# Shaping a nanobody against a DUF771 domain-containing protein

The starting design is a 125-residue nanobody that has no reliably predicted position on its target, a DUF771 domain-containing protein from Staphylococcaceae. All structures here are predicted, and every verdict on binding is computed from them rather than measured.

Target sequence: MQKLTATIPIPENYVMITKVEYEELQKNTLLGKYLTLQGLVELTGKSKPWLDEKLLSHPRRMKDIESFTHFPQSRGDKWAFKEKEMRDYLDKNFLDILRG

Starting nanobody: EVQLVESGGGVVQPGRSLRLSCAASGFPLSIYVVHWVRQAPGKGLEWIGNIMGLGVTNYNPSLKSLVTISRDDSTNTLYLQMNSLRAEDTAIYYCARELADDEYTGGRLEYLYYWGKGTLVTVSS

In silico complex, binder last:
């Protein structure tokens, strides 16, 4: 860290972090993070009816996501999805889901 | 696909009992809550009740002494047992499911998205 070869001003709205710190921040941001259903809508760009039919109550895909999905069980309970696992699932299965 | 099919309706004498069935396909009743709703001739929709994923039942207070809701997970079928039927229980009986949404509302009628075609129950002497 102590080898500086240039002076670079840091704008007021910015901070300097190492590449290692940046990578750890990205890793920790995704681990243990949960999506809401509205978050899933925003992530996919798909409507709630579409997500219900194609994913959340789809016979095969519902089983695929079961291990990282919380299905509401009582009044006021909310959907929750483990974000990393859901993103990985969607990346792997994107085209299959779009085809129906 | 999500489908709901009611059956068991027909003509029944006052004071008798009747059991309606709702066969669900495309989703498990153990996870997605389905509700019983009815509509008498010329009237609005009336929520009857549901059974939740852990077996908890909820009923319309005005009907709770007259009805029992149960579920058979092995056949994915919802039941409505109605006892001591009266002429005012004449209605089309529906089963309906909420659309997945951020908050589960417990069966507010405006949030029921998937509907069966209904089964007619006529209580007549």
């Amino acid at each position: 860290m102590q080898k500086l070869t240039a002076t670079i001003p840091i704008p007021e709205n910015y901070v300097m972090i190492t590449k290692v710190e940046y990578e750890e921040l990205q890793k920790n941001t995704l681990l243990g993070k949960y999506l809401t259903l509205q978050g899933l809508v925003e992530l996919t760009g798909k409507s709630k009816p579409w997500l219900d039919e194609k994913l959340l109550s789809h016979p095969r895909r519902m089983k695929d996501i079961e291990s990282f999905t919380h299905f509401p069980q009582s009044r006021g309970d909310k959907w929750a999805f483990k974000e990393k696992e859901m993103r990985d699932y969607l990346d792997k299965n994107f085209l299959d889901i779009l085809r129906g | 696909e999500v489908q709901l099919v009611e059956s068991g309706g027909g003509v029944v004498q006052p004071g008798r009992s009747l059991r309606l069935s709702c066969a669900a396909s495309g989703f498990p009743l153990s996870i997605y809550v389905v509700h019983w709703v009815r509509q008498a001739p010329g009237k609005g929709l009336e929520w009857i009740g549901n059974i939740m994923g852990l077996g908890v039942t909820n009923y319309n207070p005005s009907l709770k002494s007259l009805v029992t809701i149960s579920r058979d997970d092995s056949t994915n079928t919802l039941y409505l047992q109605m006892n001591s039927l009266r002429a005012e229980d004449t209605a089309i009986y529906y089963c309906a499911r909420e659309l997945a949404d951020d908050e589960y509302t417990g069966g507010r009628l405006e949030y029921l998205y998937y509907w069966g075609k209904g089964t007619l129950v006529t209580v007549s002497s």

Numbering is sequential along each chain. Substitutions are always in the binder, whose binding loops are CDR1, CDR2 and CDR3. Each trial modifies the best design so far, called the baseline, and is compared with it.

## Trial 1

How would D101S/T105S, both in CDR3, change the interaction with the target?

Result: It likely wouldn't change it, according to the prediction. The binder's S101 only grazes target L37 and W79, and its S105 finds no lasting partner. The starting design remains the baseline.

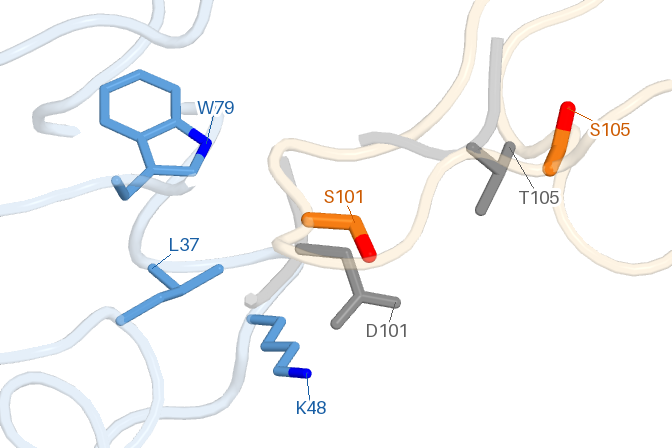
D101S/T105S, with old side chains in gray, new ones in orange, and target L37, K48 and W79 in blue. Only one of the repeated predictions is pictured each time, with dashes for its possible hydrogen bonds; the text goes by what most predictions agree on, which may be fewer bonds.

## Trial 2

Does the G53A/D101S/Y104D variant bind less or more avidly than the baseline?

Result: About equally avidly, as modelled. Adding a methyl group in CDR2 and moving a negative charge along CDR3 still leave the nanobody without a dependable placement. Nothing carries forward.

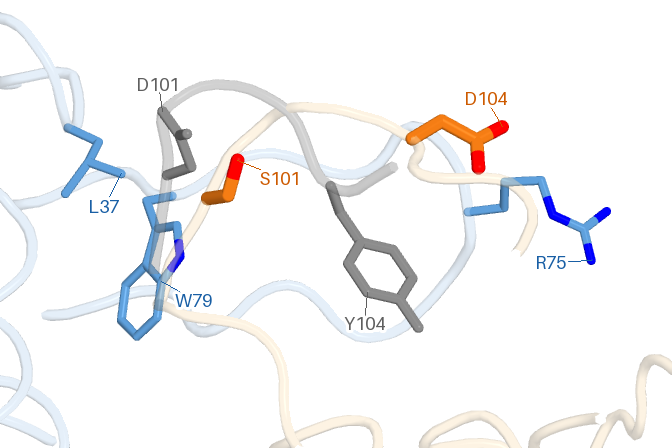
Y104D and D101S with target L37, R75 and W79, the old binder laid onto the new pose.

## Trial 3

Does I31R/M52E, in CDR1 and CDR2, weaken the interaction?

Result: No, the interaction is predicted to tighten. The nanobody now has a defined position. Its R31 forms a salt bridge with target E66 and lies against target F71, while its E52 meets target S74.

Arginine can pair with an acid and rest along an aromatic ring at once, which plausibly suits this site, though either substitution could be responsible. Both enter the baseline.

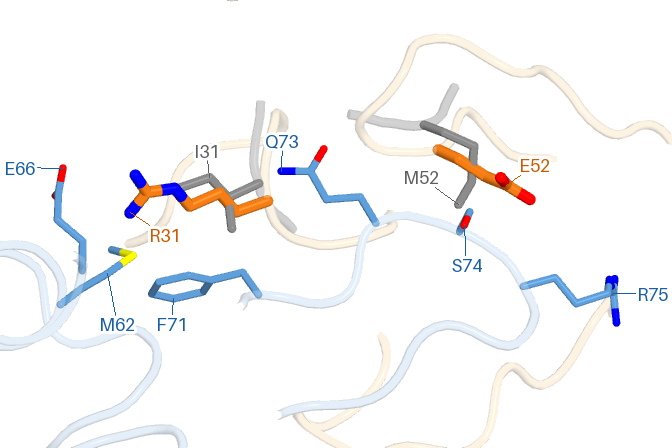
I31R/M52E with target E66, F71 and S74.

## Trial 4

Is binding worse or better with D101Y/Y104F in CDR3?

Result: Far worse, by prediction. In the baseline, binder D101 forms a salt bridge with target K48, and binder Y104 rests on target R75. The variant cannot be placed reliably. Lost charge, added bulk at 101 or the missing hydroxyl at 104 could each contribute. The baseline stands.

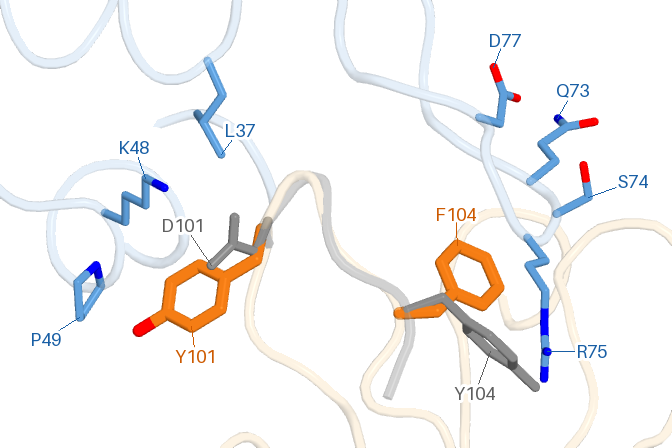
D101Y/Y104F with target L37, K48 and R75.

## Trial 5

Consider G53L/L54I in CDR2. Does it raise, lower or preserve binding?

Result: It roughly preserves predicted binding. The binder's L53 gains a contact with target Q73, while I54 loses the one that leucine makes there. One contact seems simply to replace another, and the pair is not kept.

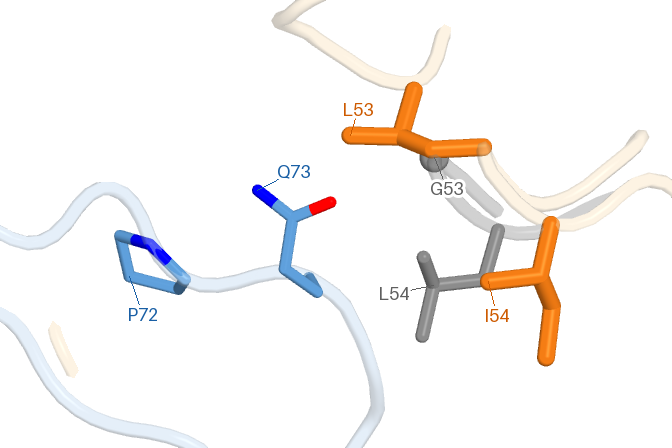
G53L/L54I with target P72 and Q73.

## Trial 6

How would P28M/R31Y/A100D, in CDR1 and CDR3, change the interaction?

Result: It would be expected to weaken it greatly. No convincing arrangement remains, so the baseline stays. Tyrosine cannot reproduce the salt bridge from binder R31 to target E66, and methionine replaces a proline that touches target M62. Binder A100 lies against target D52 and W79, its backbone hydrogen bonded to D52, so an aspartate there may bring two acids together.

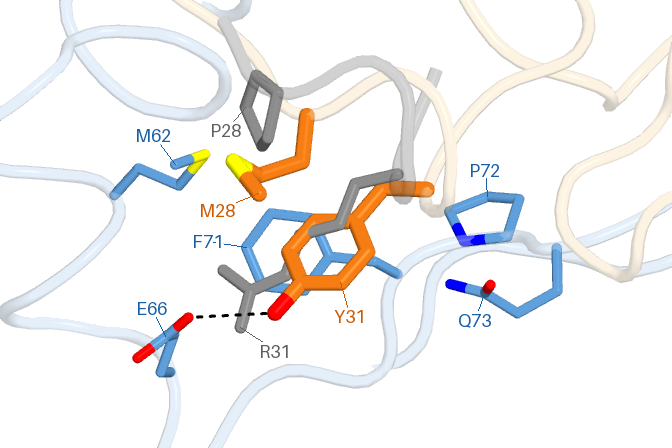
R31Y and P28M with target M62, E66 and F71.

## Trial 7

Does L99F/Y113F/Y114W, all in CDR3, weaken the interaction?

Result: Yes, it weakens the modelled interaction sharply. In the baseline, these residues cover a helical patch of the target: binder L99 touches its K48, P49 and D52, binder Y113 touches P49, and binder Y114 hydrogen bonds to D52. The variant has no settled position, perhaps because larger rings crowd the patch or a useful hydroxyl is gone. It is dropped.

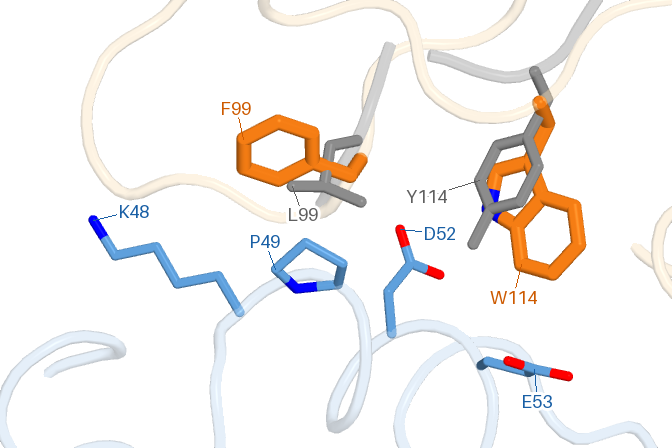
L99F and Y114W with target K48, P49, D52 and E53.

## Trial 8

Is binding worse or better with P28F/L54N/Y111D, one substitution in each loop?

Result: Better, in the prediction. Where binder P28 reaches only target M62, F28 spreads across P59, M62 and K63. Binder N54 touches target Q73 more lightly than leucine does, and position 111 has no stable contact before or after. Elsewhere, binder Y32 gains a hydrogen bond to target S57 but leaves target F71.

The broad ring lying on a helix is a plausible source of the gain, although it is not tested alone. All three substitutions carry forward.

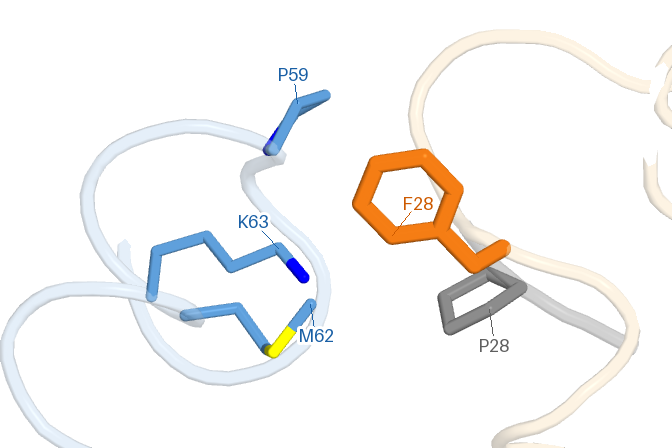
P28F with target P59, M62 and K63.

## Trial 9

Consider R97L/D101K/D102S in CDR3. Does it raise, lower or preserve binding?

Result: It lowers predicted binding steeply. The baseline has salt bridges from binder R97 to target D52 and from binder D101 to target K48, while binder D102 hydrogen bonds to the backbone of target L37 and Q38. Removing two charges and reversing another probably undoes this network. The variant lacks a credible placement and is set aside.

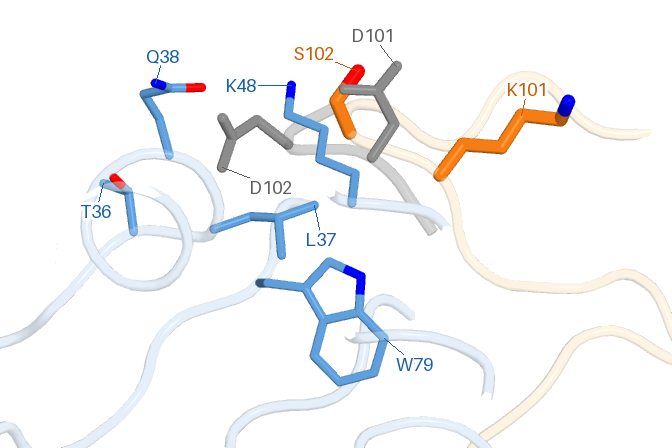
D102S and D101K with target L37, Q38 and K48.

## Trial 10

How would R97Y/A100W, both in CDR3, change the interaction?

Result: It would weaken it severely, as computed. Tyrosine lacks the charge that pairs binder R97 with target D52, and may also forfeit its hydrogen bond to target S57. Tryptophan may be too large for the space binder A100 occupies beside target D52 and W79. The nanobody's position becomes uncertain, and the baseline holds.

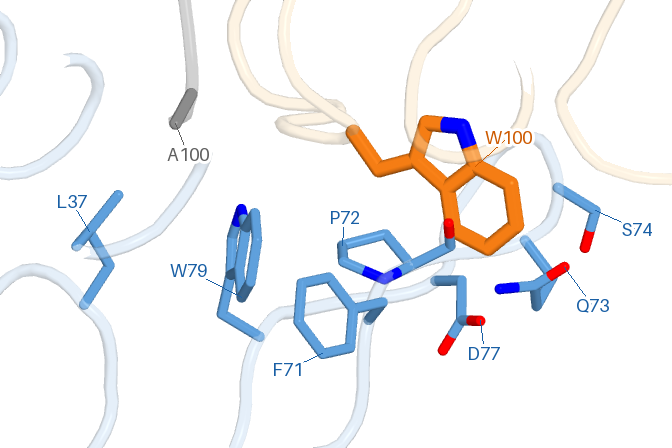
A100W with target L37, F71 and W79, the variant laid onto the earlier design's pose.

## Trial 11

Does the CDR3 variant D101S/Y104V bind less or more avidly than the baseline?

Result: About equally avidly, by prediction. Binder S101 gives up the salt bridge to target K48. Binder V104 keeps tyrosine's contacts with target P72, S74 and R75, and its backbone now hydrogen bonds to target D77 as well as G76.

Gains and losses may cancel, but neither that salt bridge nor the ring at 104 appears essential. The baseline is unchanged.

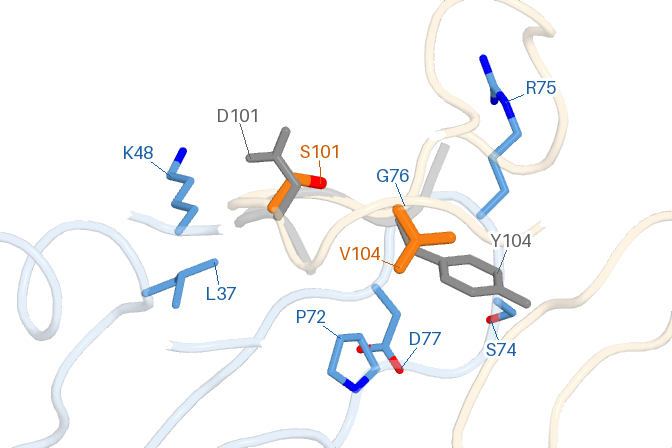
D101S/Y104V with target K48, R75, G76 and D77.

## Trial 12

Does F27H/R31Q/E103L, in CDR1 and CDR3, weaken the interaction?

Result: Yes, the predicted interaction is far weaker. In the baseline, binder F27 leans on target S57, and binder E103 only brushes target D77. Glutamine at 31 is polar but uncharged, so loss of the salt bridge to target E66 is a reasonable suspect. The variant finds no clear position and is discarded.

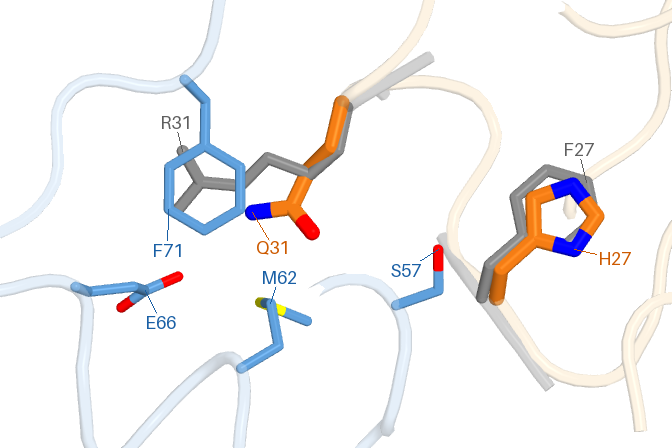
R31Q and F27H with target S57, E66 and F71.

## Trial 13

Is binding worse or better with R31F/L99Y/D102Q, in CDR1 and CDR3?

Result: Much worse, as modelled. The binder loses its charged partner for target E66, puts a larger side chain by target K48, P49 and D52, and neutralizes the acid that engages the backbone of target L37 and Q38. Any of these might explain why it no longer docks convincingly. None is kept.

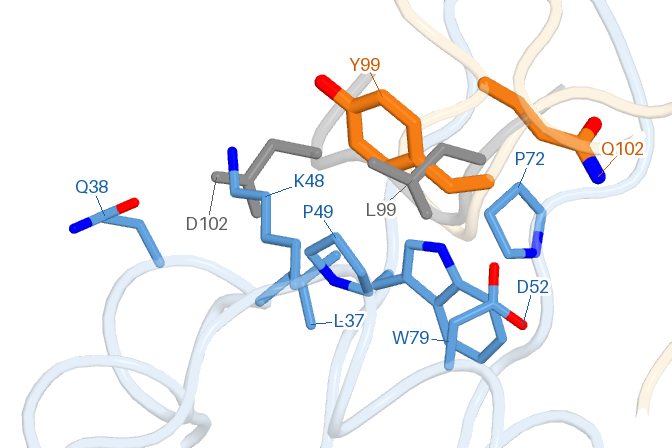
D102Q and L99Y with target L37, Q38, K48 and D52, the variant laid onto the earlier design's pose.

## Trial 14

Consider Y32W/V33S/G53A, in CDR1 and CDR2. Does it raise, lower or preserve binding?

Result: It raises predicted binding. Binder Y32 hydrogen bonds to target S57 and the backbone of target L56. W32 gives up those bonds but lies against target L56 as well as S57 and W79. Binder A53 adds a contact with target Q73, while position 33 still has no steady partner.

Broader packing may outweigh the lost hydrogen bonds. The three substitutions join the baseline together.

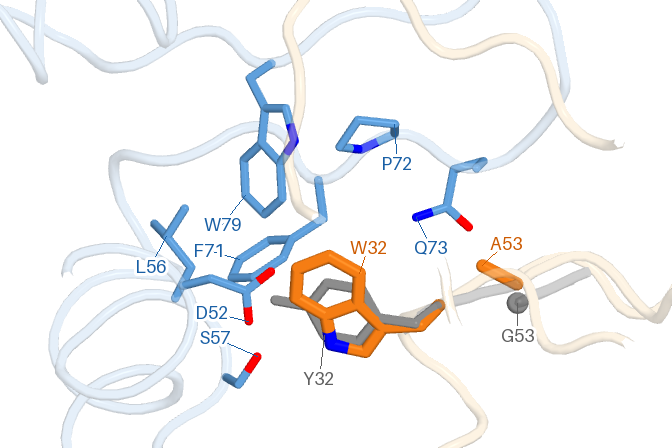
Y32W and G53A with target L56, S57, Q73 and W79.

## Trial 15

How would Y113D/Y114H, at the end of CDR3, change the interaction?

Result: It would be expected to weaken it markedly. Binder Y113 rests on target P49, whereas D113 puts a negative charge near target D52. Binder H114 hardly reaches that same aspartate, losing tyrosine's hydrogen bond. Repulsion and lost contact probably combine, and the baseline keeps both tyrosines.

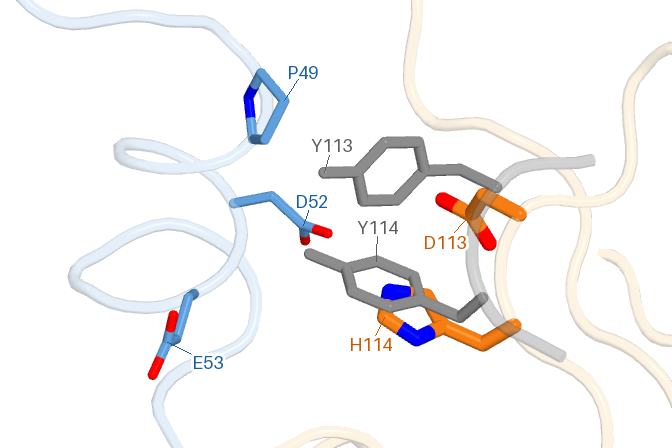
Y113D/Y114H with target P49, D52 and E53.

## Trial 16

Does the CDR3 variant D101S/G106D bind less or more avidly than the baseline?

Result: More avidly, according to the prediction. Binder S101 loses the salt bridge to target K48, and binder D106 has no regular contact, so their own contacts do not explain the gain.

The loop may settle differently: binder D102 gains hydrogen bonds with target K78 and W79 and loses one with Q38, while binder Y104 leaves target P72 and S74. D101S brings no gain in its earlier combinations, so it cannot take the credit alone. Both substitutions carry forward.

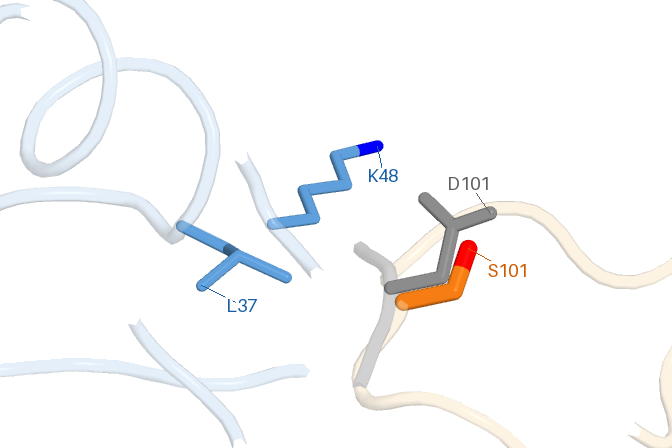
D101S with target L37 and K48.

## Trial 17

Does R31L/E52S/Y104K, spanning all three loops, weaken the interaction?

Result: Yes, it weakens the computed interaction. Binder L31 touches target M62 in place of arginine's contacts with E66 and F71. Binder positions 52 and 104 lose their hold on target S74 and R75, and merely skim target Q73 and G76. The new hydrophobic contact apparently cannot repay these losses, so the baseline stays.

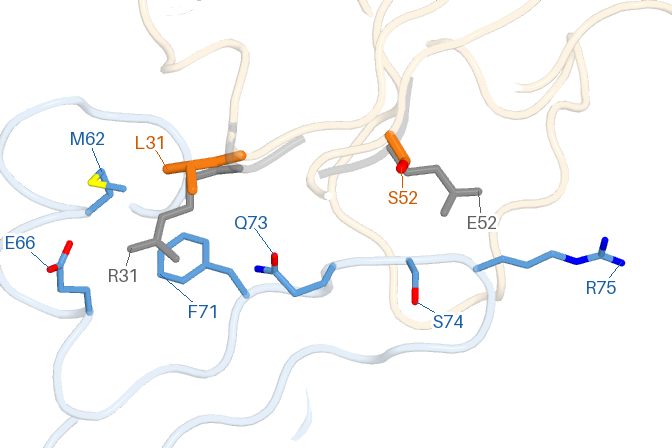
R31L and E52S with target M62, E66, F71 and S74.

## Trial 18

Is binding worse or better with N54H/D102R, in CDR2 and CDR3?

Result: Predicted binding is far worse. Binder H54 loses asparagine's packing and backbone hydrogen bond with target Q73. Binder R102 scarcely meets target W79, whereas aspartate hydrogen bonds with target L37, K78 and W79. A short acid can accept hydrogen bonds from backbone amides, a role that arginine probably cannot fill. Neither substitution is retained.

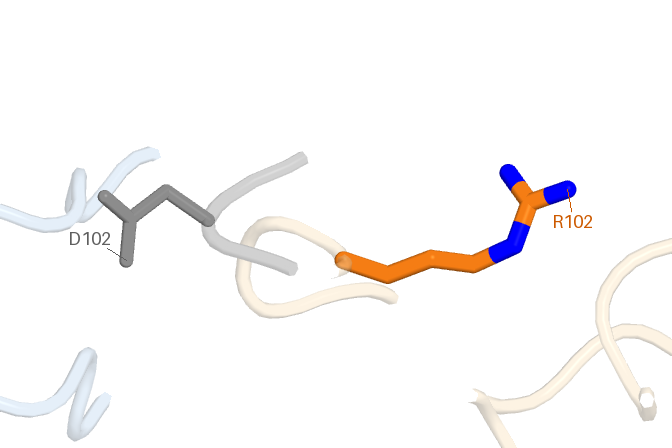
D102R, the old binder laid onto the new pose, with no target residue close enough to draw.

## Trial 19

Consider Y104Q/T105Q in CDR3. Does it raise, lower or preserve binding?

Result: It essentially preserves modelled binding. Binder Q104 trades packing on target R75 for a hydrogen bond to the backbone of target G76. Binder position 105 keeps its hydrogen bond to target R75, presumably because it uses its backbone. The baseline stands.

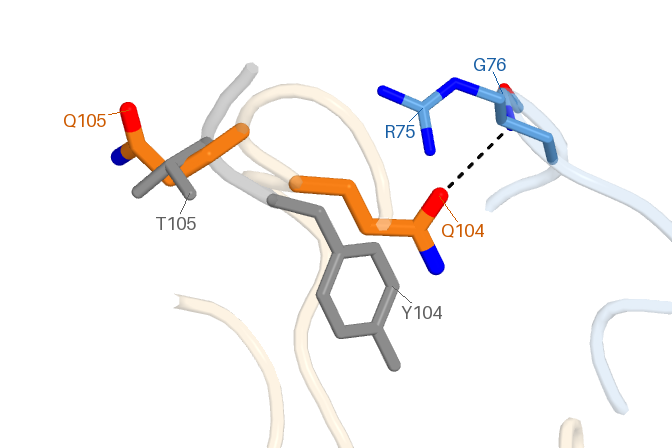
Y104Q/T105Q with target R75 and G76.

## The final design and what the target wants

The best design is the baseline set in trial 16, which is predicted to bind far better than the start and has a confidently modelled interface. It carries P28F/I31R/Y32W/V33S/M52E/G53A/L54N/D101S/G106D/Y111D.

Final sequence: EVQLVESGGGVVQPGRSLRLSCAASGFFLSRWSVHWVRQAPGKGLEWIGNIEANGVTNYNPSLKSLVTISRDDSTNTLYLQMNSLRAEDTAIYYCARELASDEYTDGRLEDLYYWGKGTLVTVSS

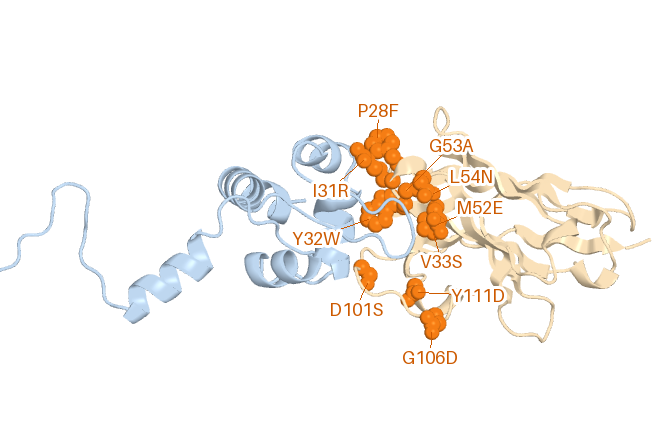
The whole final complex, with the target in pale blue, the binder in pale orange and side chains that differ from the start as orange spheres.

Every trial combines substitutions, so preferences at single positions are inferences. In CDR1, the predictions favor arginine at 31, paired with target E66; every variant that replaces it fares worse. Around it they favor aromatic side chains on the target's helices, with binder F28 covering target P59, M62 and K63, and binder F27 and W32 meeting target S57. In CDR2, binder E52, A53 and N54 follow the target loop at Q73 and S74.

In CDR3, the predictions favor surrounding target D52 with a positive R97, an aliphatic L99, a small A100 and a hydrogen-bonding Y114, while binder Y113 covers target P49. They also favor aspartate at 102, facing the target backbone at L37 and W79. Binder E98 and D111 both pair with target R75 in the final model. Binder position 101 accepts a small serine, and 104 and 105 tolerate some variety.

The predictions argue against removing the binder's charges at 31, 97 or 102, adding bulk at 99 to 101, or placing an acid beside target D52.